# Designing a helical minibinder against FlgN

A helical surface that mixes oily and charged side chains poses a double problem. A binder must shield the hydrocarbon from water while giving any charge it buries a suitable partner. Here that surface belongs to FlgN from Eubacteriales, and the binder is an 80-residue miniprotein with two helices.

Target sequence: MAELRGCEGVITIFKQIYETLQEYEKQTDAMSNADLETLQQALFVRNELIAKLEELRQQAEGVMELEMPEERQLLNDLTHGSYVSVPLDEQHKELQLIQRNVTVIKQRIVDKDKVISEQFKSQHMDSRRELEQLKMTRQKIGYYNSAVVGRATGQSLNKNL

Starting binder: MLWYILMILFPEGVEMLLELEDLTREVRREKGDDDDDEEEEELEEITDSLAKKARKSIELFEVMMEQQRRRRRRRRRRRR

Predicted structure:
């Protein structure tokens, strides 16, 4: 009774995929310039949403496999964004449109992941640069003190500096 | 993409922690115990701040590794 069938069933599943991707995008937006706790929470929620997406994809495959070979191939082509040469009725056009929307939101999420990855890299490089400046400042002080003591030939005897 | 960058940043964070530990040891050797040198205390605050930033990369990577292990267990249970 609650089992999904035919093109209408696949449409229902893909609407749920789209809604799940919307939540995933929301979690991704929350990661921008976020503190560690917020980042950890967003990563946790995103991982749960990936598991849900995998299950929804399996459900859609299951629904399509119940169809006659011609309809199964058509649904498979539509859900993968493959070229379809036959005229589509309104129901199959709706599936095609939903699949296109899913592709667009996926690409948007990929682009946002790149931005966040660049933020992580930039923050690390700033921290590394700060560490290298600290090391150079201390090395210069140590060298200068050693040079003064070294001229007196007592550098190794002056270990307290 | 995020997985890839965190994989690169994890060893970088570990290296930073080792370098900070070495610097802290050098400072302790030069100063002696319980000295109230304000310059030394400022350096310790800077090194503590940098250590926290390095640990952020490590902790985020560990979260992702745990998630990868959970996904593998779920996939094995679904395969027959």

Every structure here is modeled, and every verdict on binding is a computed prediction, not a measurement. Each variant is compared with the template, the best design so far, beginning with the starting binder.

## I5E

What happens when isoleucine in the binder's first helix becomes glutamate?

Result: I5E is expected to be a much weaker binder. Ile5 rests against the target's Ser117 and Lys121, whereas the variant has no reliable placement. Glutamate could in principle pair with lysine, but losing a hydrophobic contact may cost more.

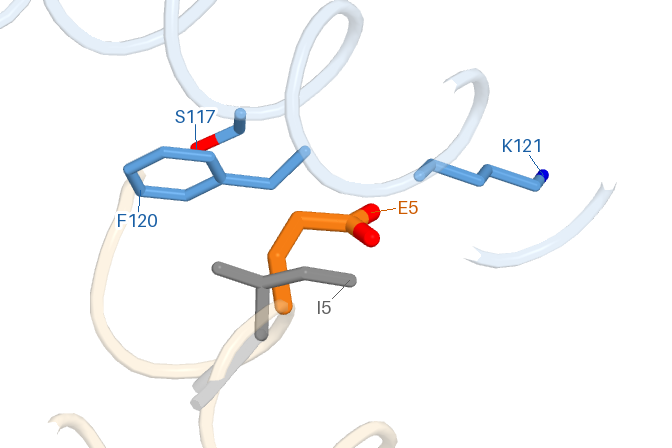
I5E beside target Ser117, Phe120 and Lys121, with the old side chain gray, the new one orange and target residues blue. The close-ups each come from a single predicted structure, whose polar contacts are dashed; the description keeps to bonds found in a majority of the models.

## E15L and R74A

How does the binder fare with a charge removed from each helix?

Result: A much weaker binder is expected, with no dependable pose. Binder Glu15 only grazes target Arg128, and binder Arg74 only brushes Asn47, Glu48 and Ala51. Such faint contacts do not explain the loss, and neither substitution can be singled out.

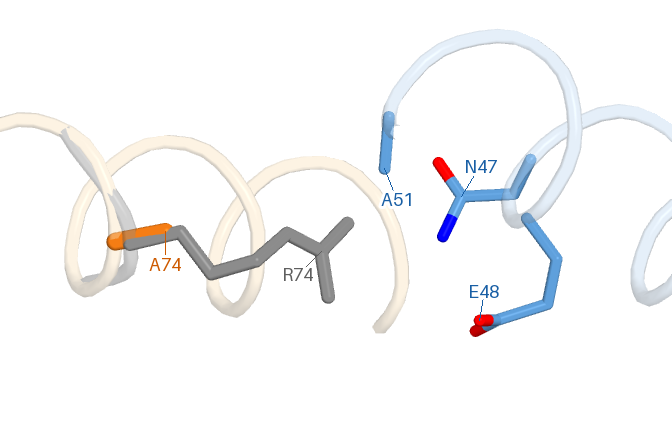
R74A, overlaid on the template's pose, with target Asn47, Glu48 and Ala51.

## M1V

Can valine stand in for the binder's first residue?

Result: This variant is expected to bind far more weakly. Met1, in a loop, lies against target Lys114, and with valine the model finds no convincing arrangement. The shorter, branched side chain may lack the reach, though one terminal contact hardly explains so large an effect.

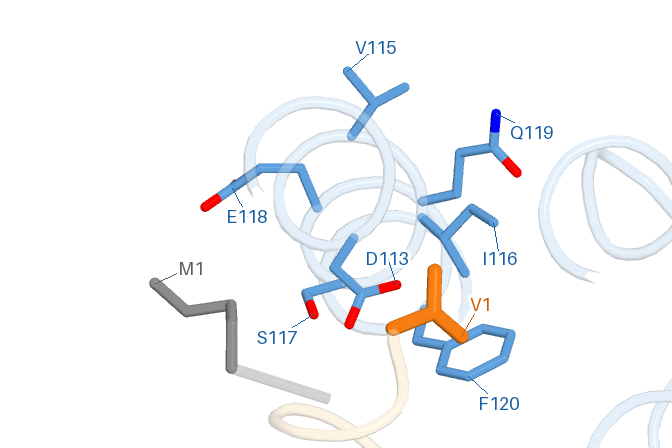
M1V, superimposed on the template's pose, with target residues including Asp113, Ser117 and Phe120.

## L50W

What does tryptophan do in place of this leucine on the second helix?

Result: The prediction is a much weaker binder. Leu50 nestles among the target's Ser127, Glu130 and Leu131, while the tryptophan variant cannot be placed with confidence. Its broad, rigid rings may be too bulky here.

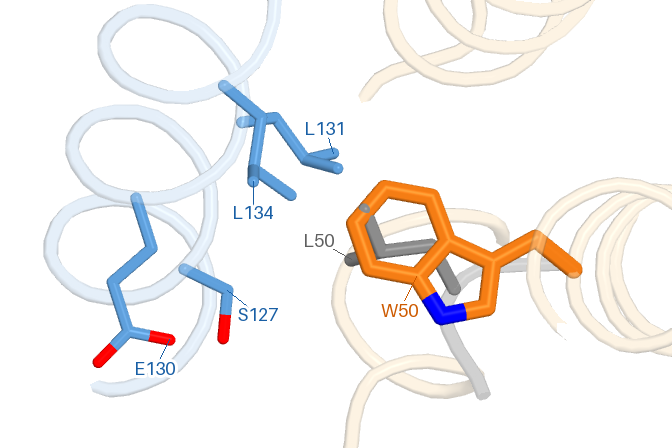
L50W with target Ser127, Glu130, Leu131 and Leu134.

## L20H

How does histidine compare with leucine at binder position 20?

Result: L20H is expected to be a far weaker binder. Leu20, on the first helix, meets target Leu131 hydrocarbon to hydrocarbon. The variant has no settled pose, plausibly because a polar ring is costly to bury against leucine.

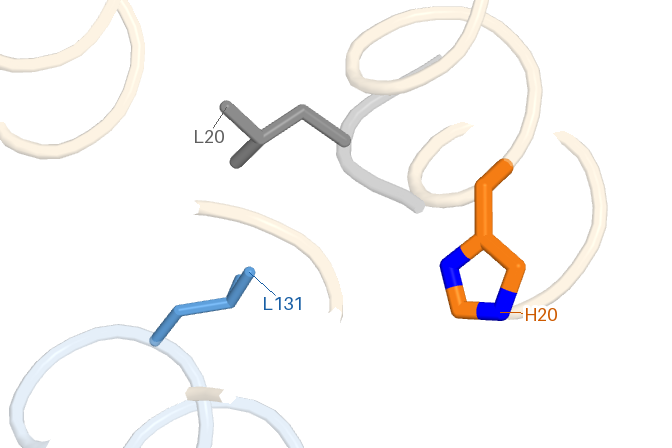
L20H, laid over the template's pose, with target Leu131.

## E30R and R74H

What follows from reversing one charge and exchanging an arginine for histidine?

Result: Predicted binding is much weaker, and the pose becomes uncertain. Glu30, on the binder's first helix, forms a salt bridge with target Arg138, so arginine here could turn attraction into repulsion. Arg74 has only glancing contacts near target Asn47, but its replacement may also contribute.

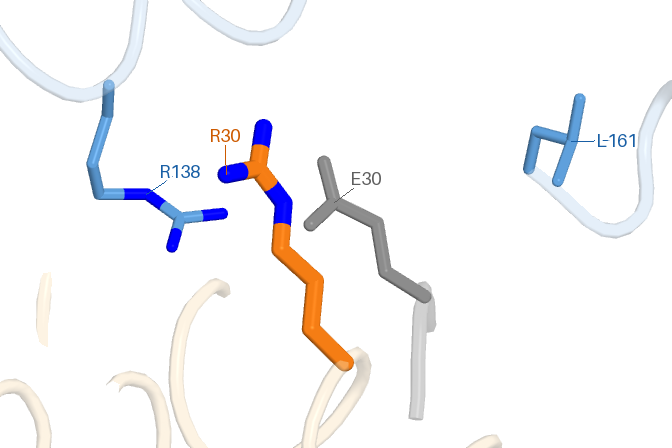
E30R, overlaid on the template's pose, with target Arg138 and Leu161.

## E19Q

What if a glutamate on the first helix becomes its neutral amide?

Result: E19Q is expected to be a much weaker binder. Glu19 touches target Leu131 and forms salt bridges with Arg128 and Lys135, despite the nearby negative Glu132. Glutamine keeps the shape but yields no reliable pose, suggesting that those attractions outweigh the repulsion.

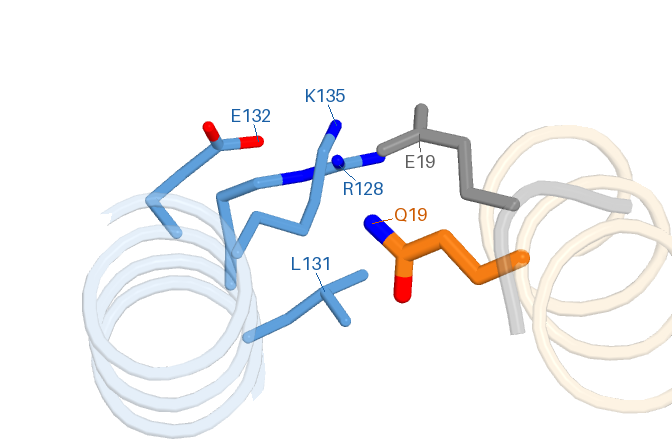
E19Q, superimposed on the template's pose, with target Arg128, Leu131, Glu132 and Lys135.

## Q67A

How does trimming this glutamine to alanine affect the design?

Result: A far weaker binder is predicted. From the second helix, Gln67 hydrogen-bonds to the backbone of target Leu43 and leans on Asn47. Alanine's methyl group cannot make that bond, which may be why the variant finds no clear seat.

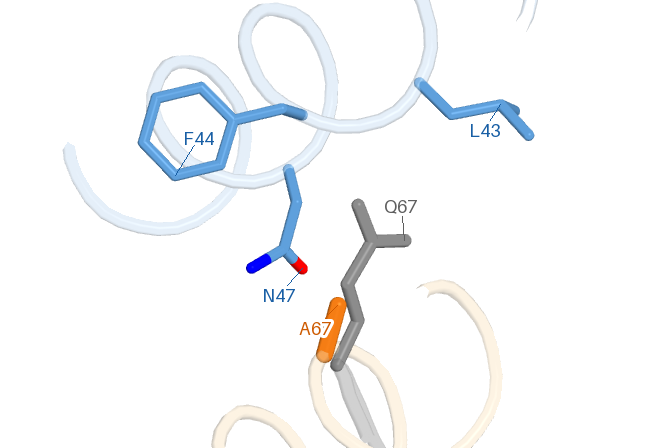
Q67A, laid over the template's pose, with target Leu43, Phe44 and Asn47.

## E15D and L23M

What comes of making these conservative substitutions in the first helix?

Result: Together they give what is expected to be a much weaker binder, with no trustworthy pose. Binder Glu15 scarcely reaches target Arg128, while Leu23 lies against Leu134 and Arg138. Aspartate is less suited to helices and methionine is more flexible than leucine, so either could be responsible.

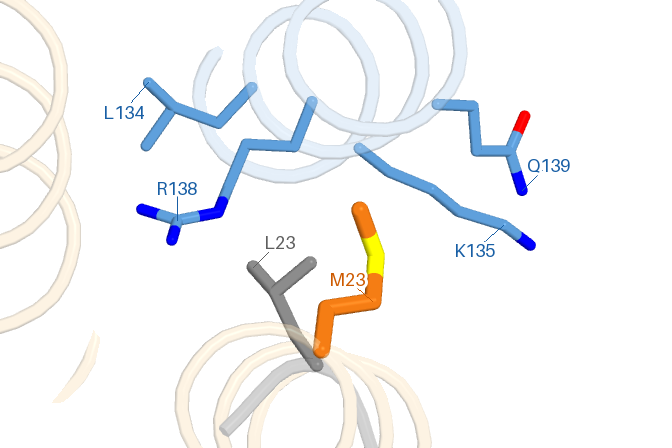
L23M with target Leu134, Lys135, Arg138 and Gln139.

## R71Y

Can tyrosine take over from arginine late in the second helix?

Result: The variant is expected to bind much more weakly. Arg71 hydrogen-bonds to target Asn47, and the tyrosine version has no dependable placement. Tyrosine can also donate a hydrogen bond, but its stiff ring may aim the donor differently.

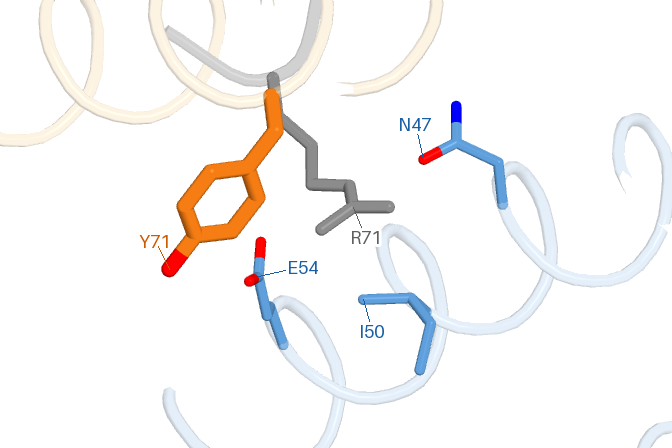
R71Y with target Asn47, Ile50 and Glu54.

## L50F

How does phenylalanine, smaller than tryptophan, fare at binder position 50?

Result: L50F is also expected to be a far weaker binder. Leucine's fit against target Ser127, Glu130 and Leu131 gives way to an uncertain pose. Hydrophobicity alone seems insufficient, and a flat ring may be the wrong shape.

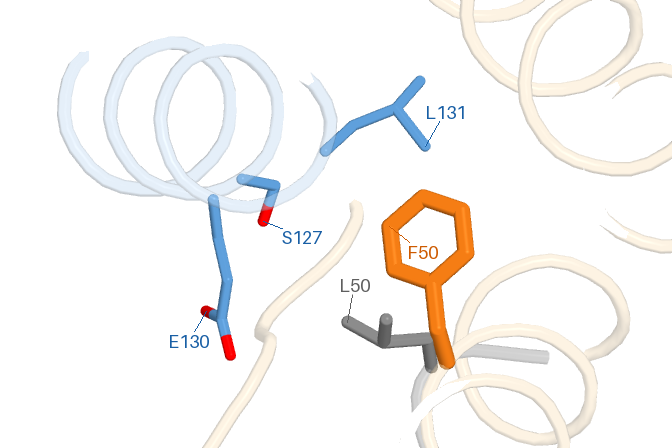
L50F with target Ser127, Glu130 and Leu131.

## L50Q

What about flexible, polar glutamine at the same position?

Result: The expectation is a much weaker binder, again without a reliable pose. Glutamine is close to leucine in size but would bring an amide toward target Leu131. Taken together, the substitutions here suggest a need for both leucine's shape and its nonpolar character.

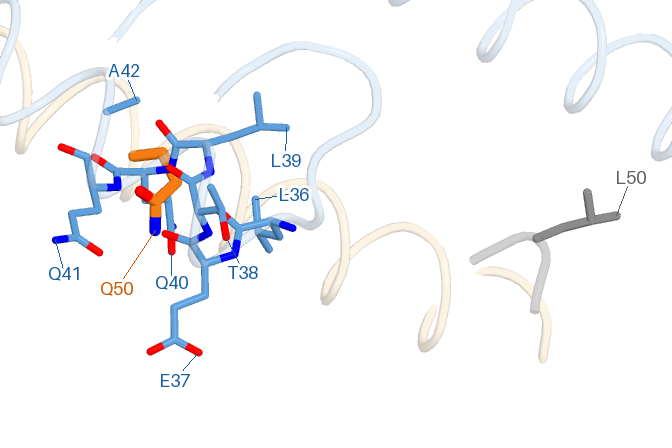
L50Q, overlaid on the template's pose, with target residues including Leu36, Leu39 and Gln40.

## K53Q

What happens when this lysine on the second helix becomes glutamine?

Result: K53Q is expected to be a much weaker binder. Lys53 lies along target Ser127 and makes a salt bridge with Glu130. Neutral glutamine cannot keep that pairing, a possible reason the variant lacks a well-defined placement.

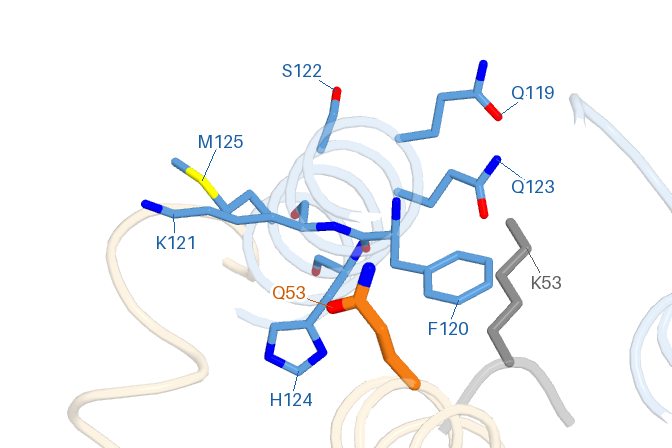
K53Q, superimposed on the template's pose, with target residues including Phe120, Gln123 and His124.

## L60F

What does phenylalanine do in place of the binder's Leu60?

Result: L60F is expected to be a much stronger binder and becomes the template. Leu60, on the second helix, contacts target Leu36, Leu39 and Phe120. Phe60 leaves Leu36, keeps the others and reaches Met31, Ile116 and Ser117. The larger ring probably fills this mostly hydrophobic hollow between target helices more completely.

The pose also shifts. Binder Leu9, Lys56 and Ser57 gain contacts with target Lys121, Asp35 and His124, respectively, while binder Met1, Leu2 and Ile5 lose theirs with Lys114, Phe120 and Ser117.

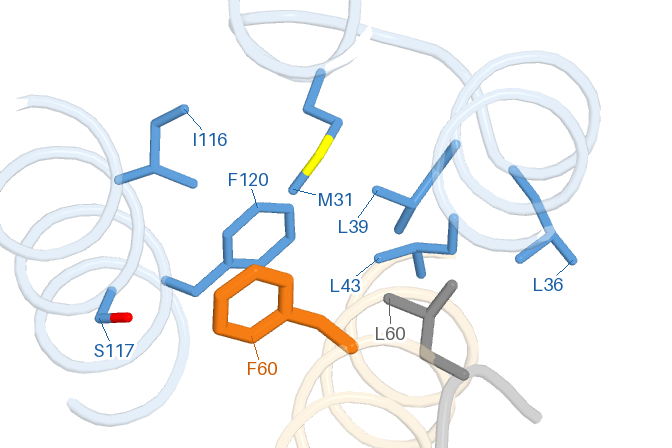
L60F with target Met31, Leu36, Leu39, Leu43, Ile116, Ser117 and Phe120.

## E41R and R74Q

How does the template respond to a charge reversal and a charge removal in its second helix?

Result: The pair is expected to make a stronger binder, and both substitutions join L60F in the template. Binder position 41 has no lasting target contact before or after. Arg74 touches target Glu54 and forms a salt bridge with it, whereas Gln74 keeps only the touch.

Elsewhere, binder Leu2 meets target Asp113, Lys56 moves from Asp35 to Leu39 and Phe120, and Gln67 loses a hydrogen bond to Tyr24. The substituted residues' own contacts do not explain the gain, and neither can be credited alone.

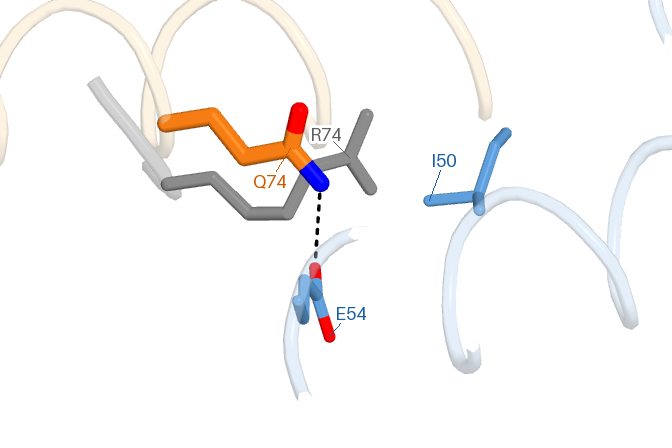
R74Q, with the earlier binder laid onto the new pose, beside target Ile50 and Glu54.

## L9W and M16L

What is the effect of exchanging these hydrophobic residues in the first helix?

Result: This variant is expected to be a much weaker binder. Binder Trp9 extends leucine's contact with target Lys121 to His124 and Met125. Leu16 keeps methionine's neighbors, target His124, Ser127, Arg128 and Leu131.

Binder Glu19 and Lys53 gain contacts with target Leu131 and Gln123, but Glu12 loses its salt bridge to Arg128, Phe61 leaves Lys121 and Leu2 leaves Asp113. This variant alone cannot apportion the loss.

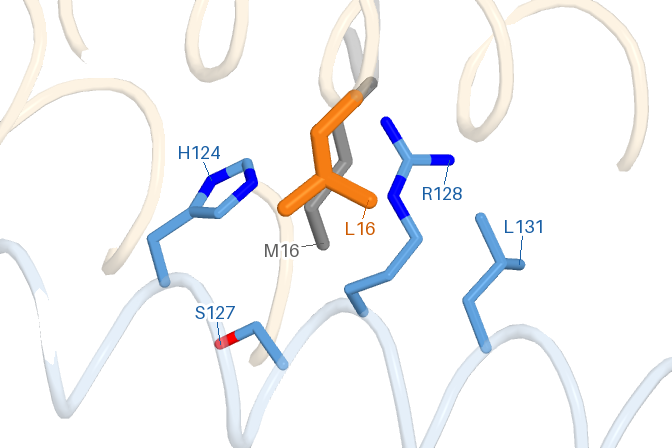
M16L in the double variant, with target His124, Ser127, Arg128 and Leu131.

## L9W

What does the tryptophan do by itself?

Result: A weaker binder than the template is expected. Trp9 again spreads from target Lys121 to His124 and Met125. Meanwhile, binder Phe61 loses Lys121 and His124, and Gln68 loses its hydrogen bond to target Asp113. The big ring may win its contacts by displacing Phe61.

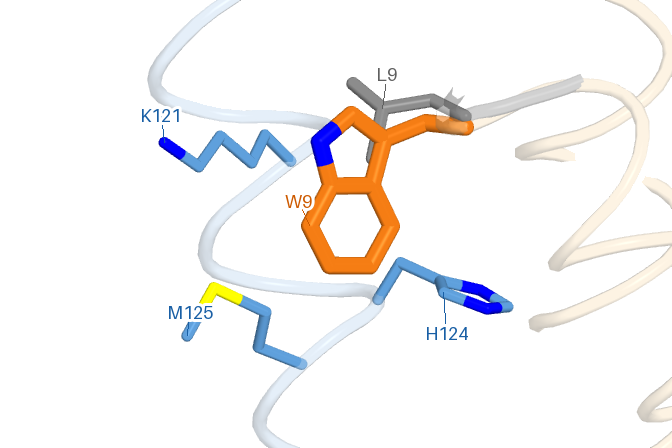
L9W with target Lys121, His124 and Met125.

## M16L

And what does the leucine do by itself?

Result: M16L is expected to be a far weaker binder, although it keeps the same target neighbors. Binder Glu12 loses its salt bridge to target Arg128 and trades packing on His124 for a hydrogen bond. Binder Leu50 leaves target Leu131, while Glu19 gains that contact and Lys53 adds a backbone hydrogen bond with Gln123. Branched leucine may disturb a cluster that slender methionine accommodates.

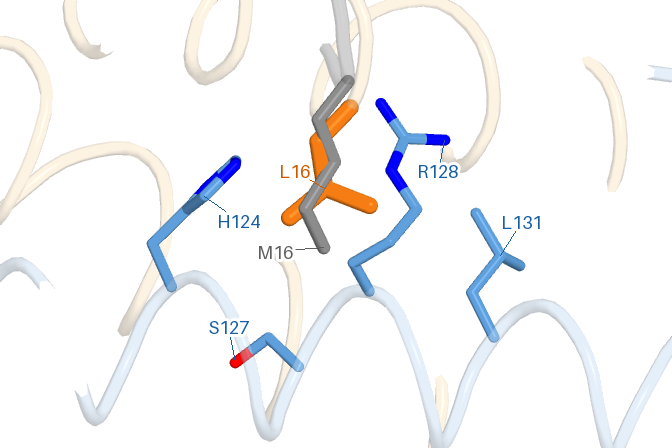
M16L alone, with target His124, Ser127, Arg128 and Leu131.

## What this target wants

The best design carries E41R, L60F and R74Q. It is expected to be a much stronger binder than the start, and its interface is modeled with confidence.

Final binder: MLWYILMILFPEGVEMLLELEDLTREVRREKGDDDDDEEERELEEITDSLAKKARKSIEFFEVMMEQQRRRRRQRRRRRR

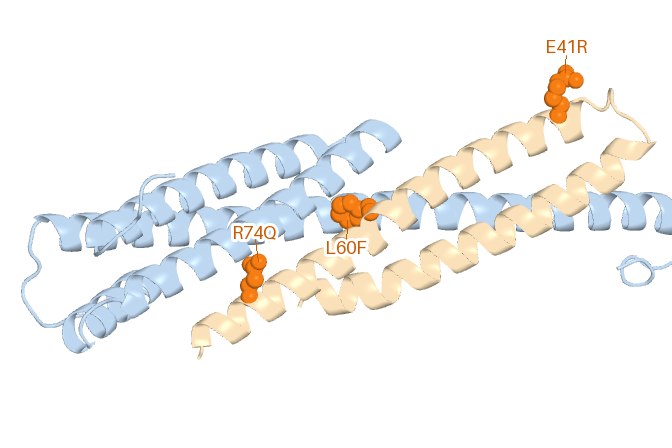
The final complex, with the target pale blue, the binder pale orange and side chains that differ from the start as orange spheres.

The predictions favor phenylalanine at binder position 60, among target Met31, Leu39, Ile116 and Phe120, with binder Phe61 alongside against Phe120, Lys121 and His124. Around target Leu131, they favor flexible methionine at binder position 16 and leucines at 20 and 50.

Polar partners complete the modeled interface. Binder Glu12, Glu19 and Glu30 supply negative charge for target Arg128, Lys135 and Arg138. Binder Gln67 hydrogen-bonds to the backbone of target Leu43 and to Arg46 and Asn47, while binder Gln68 and Arg71 engage Asp113. Arg41 and Gln74 are favored as a pair, for reasons that remain unclear.

On the starting design, the predictions argue against aromatic or polar replacements at binder positions 20 and 50, neutralizing Glu19, and trimming Gln67. With Phe60 in place, they argue against tryptophan at 9 and leucine at 16. Extra bulk is favored where a hydrophobic hollow appears to have room, and is best avoided where it may displace existing contacts.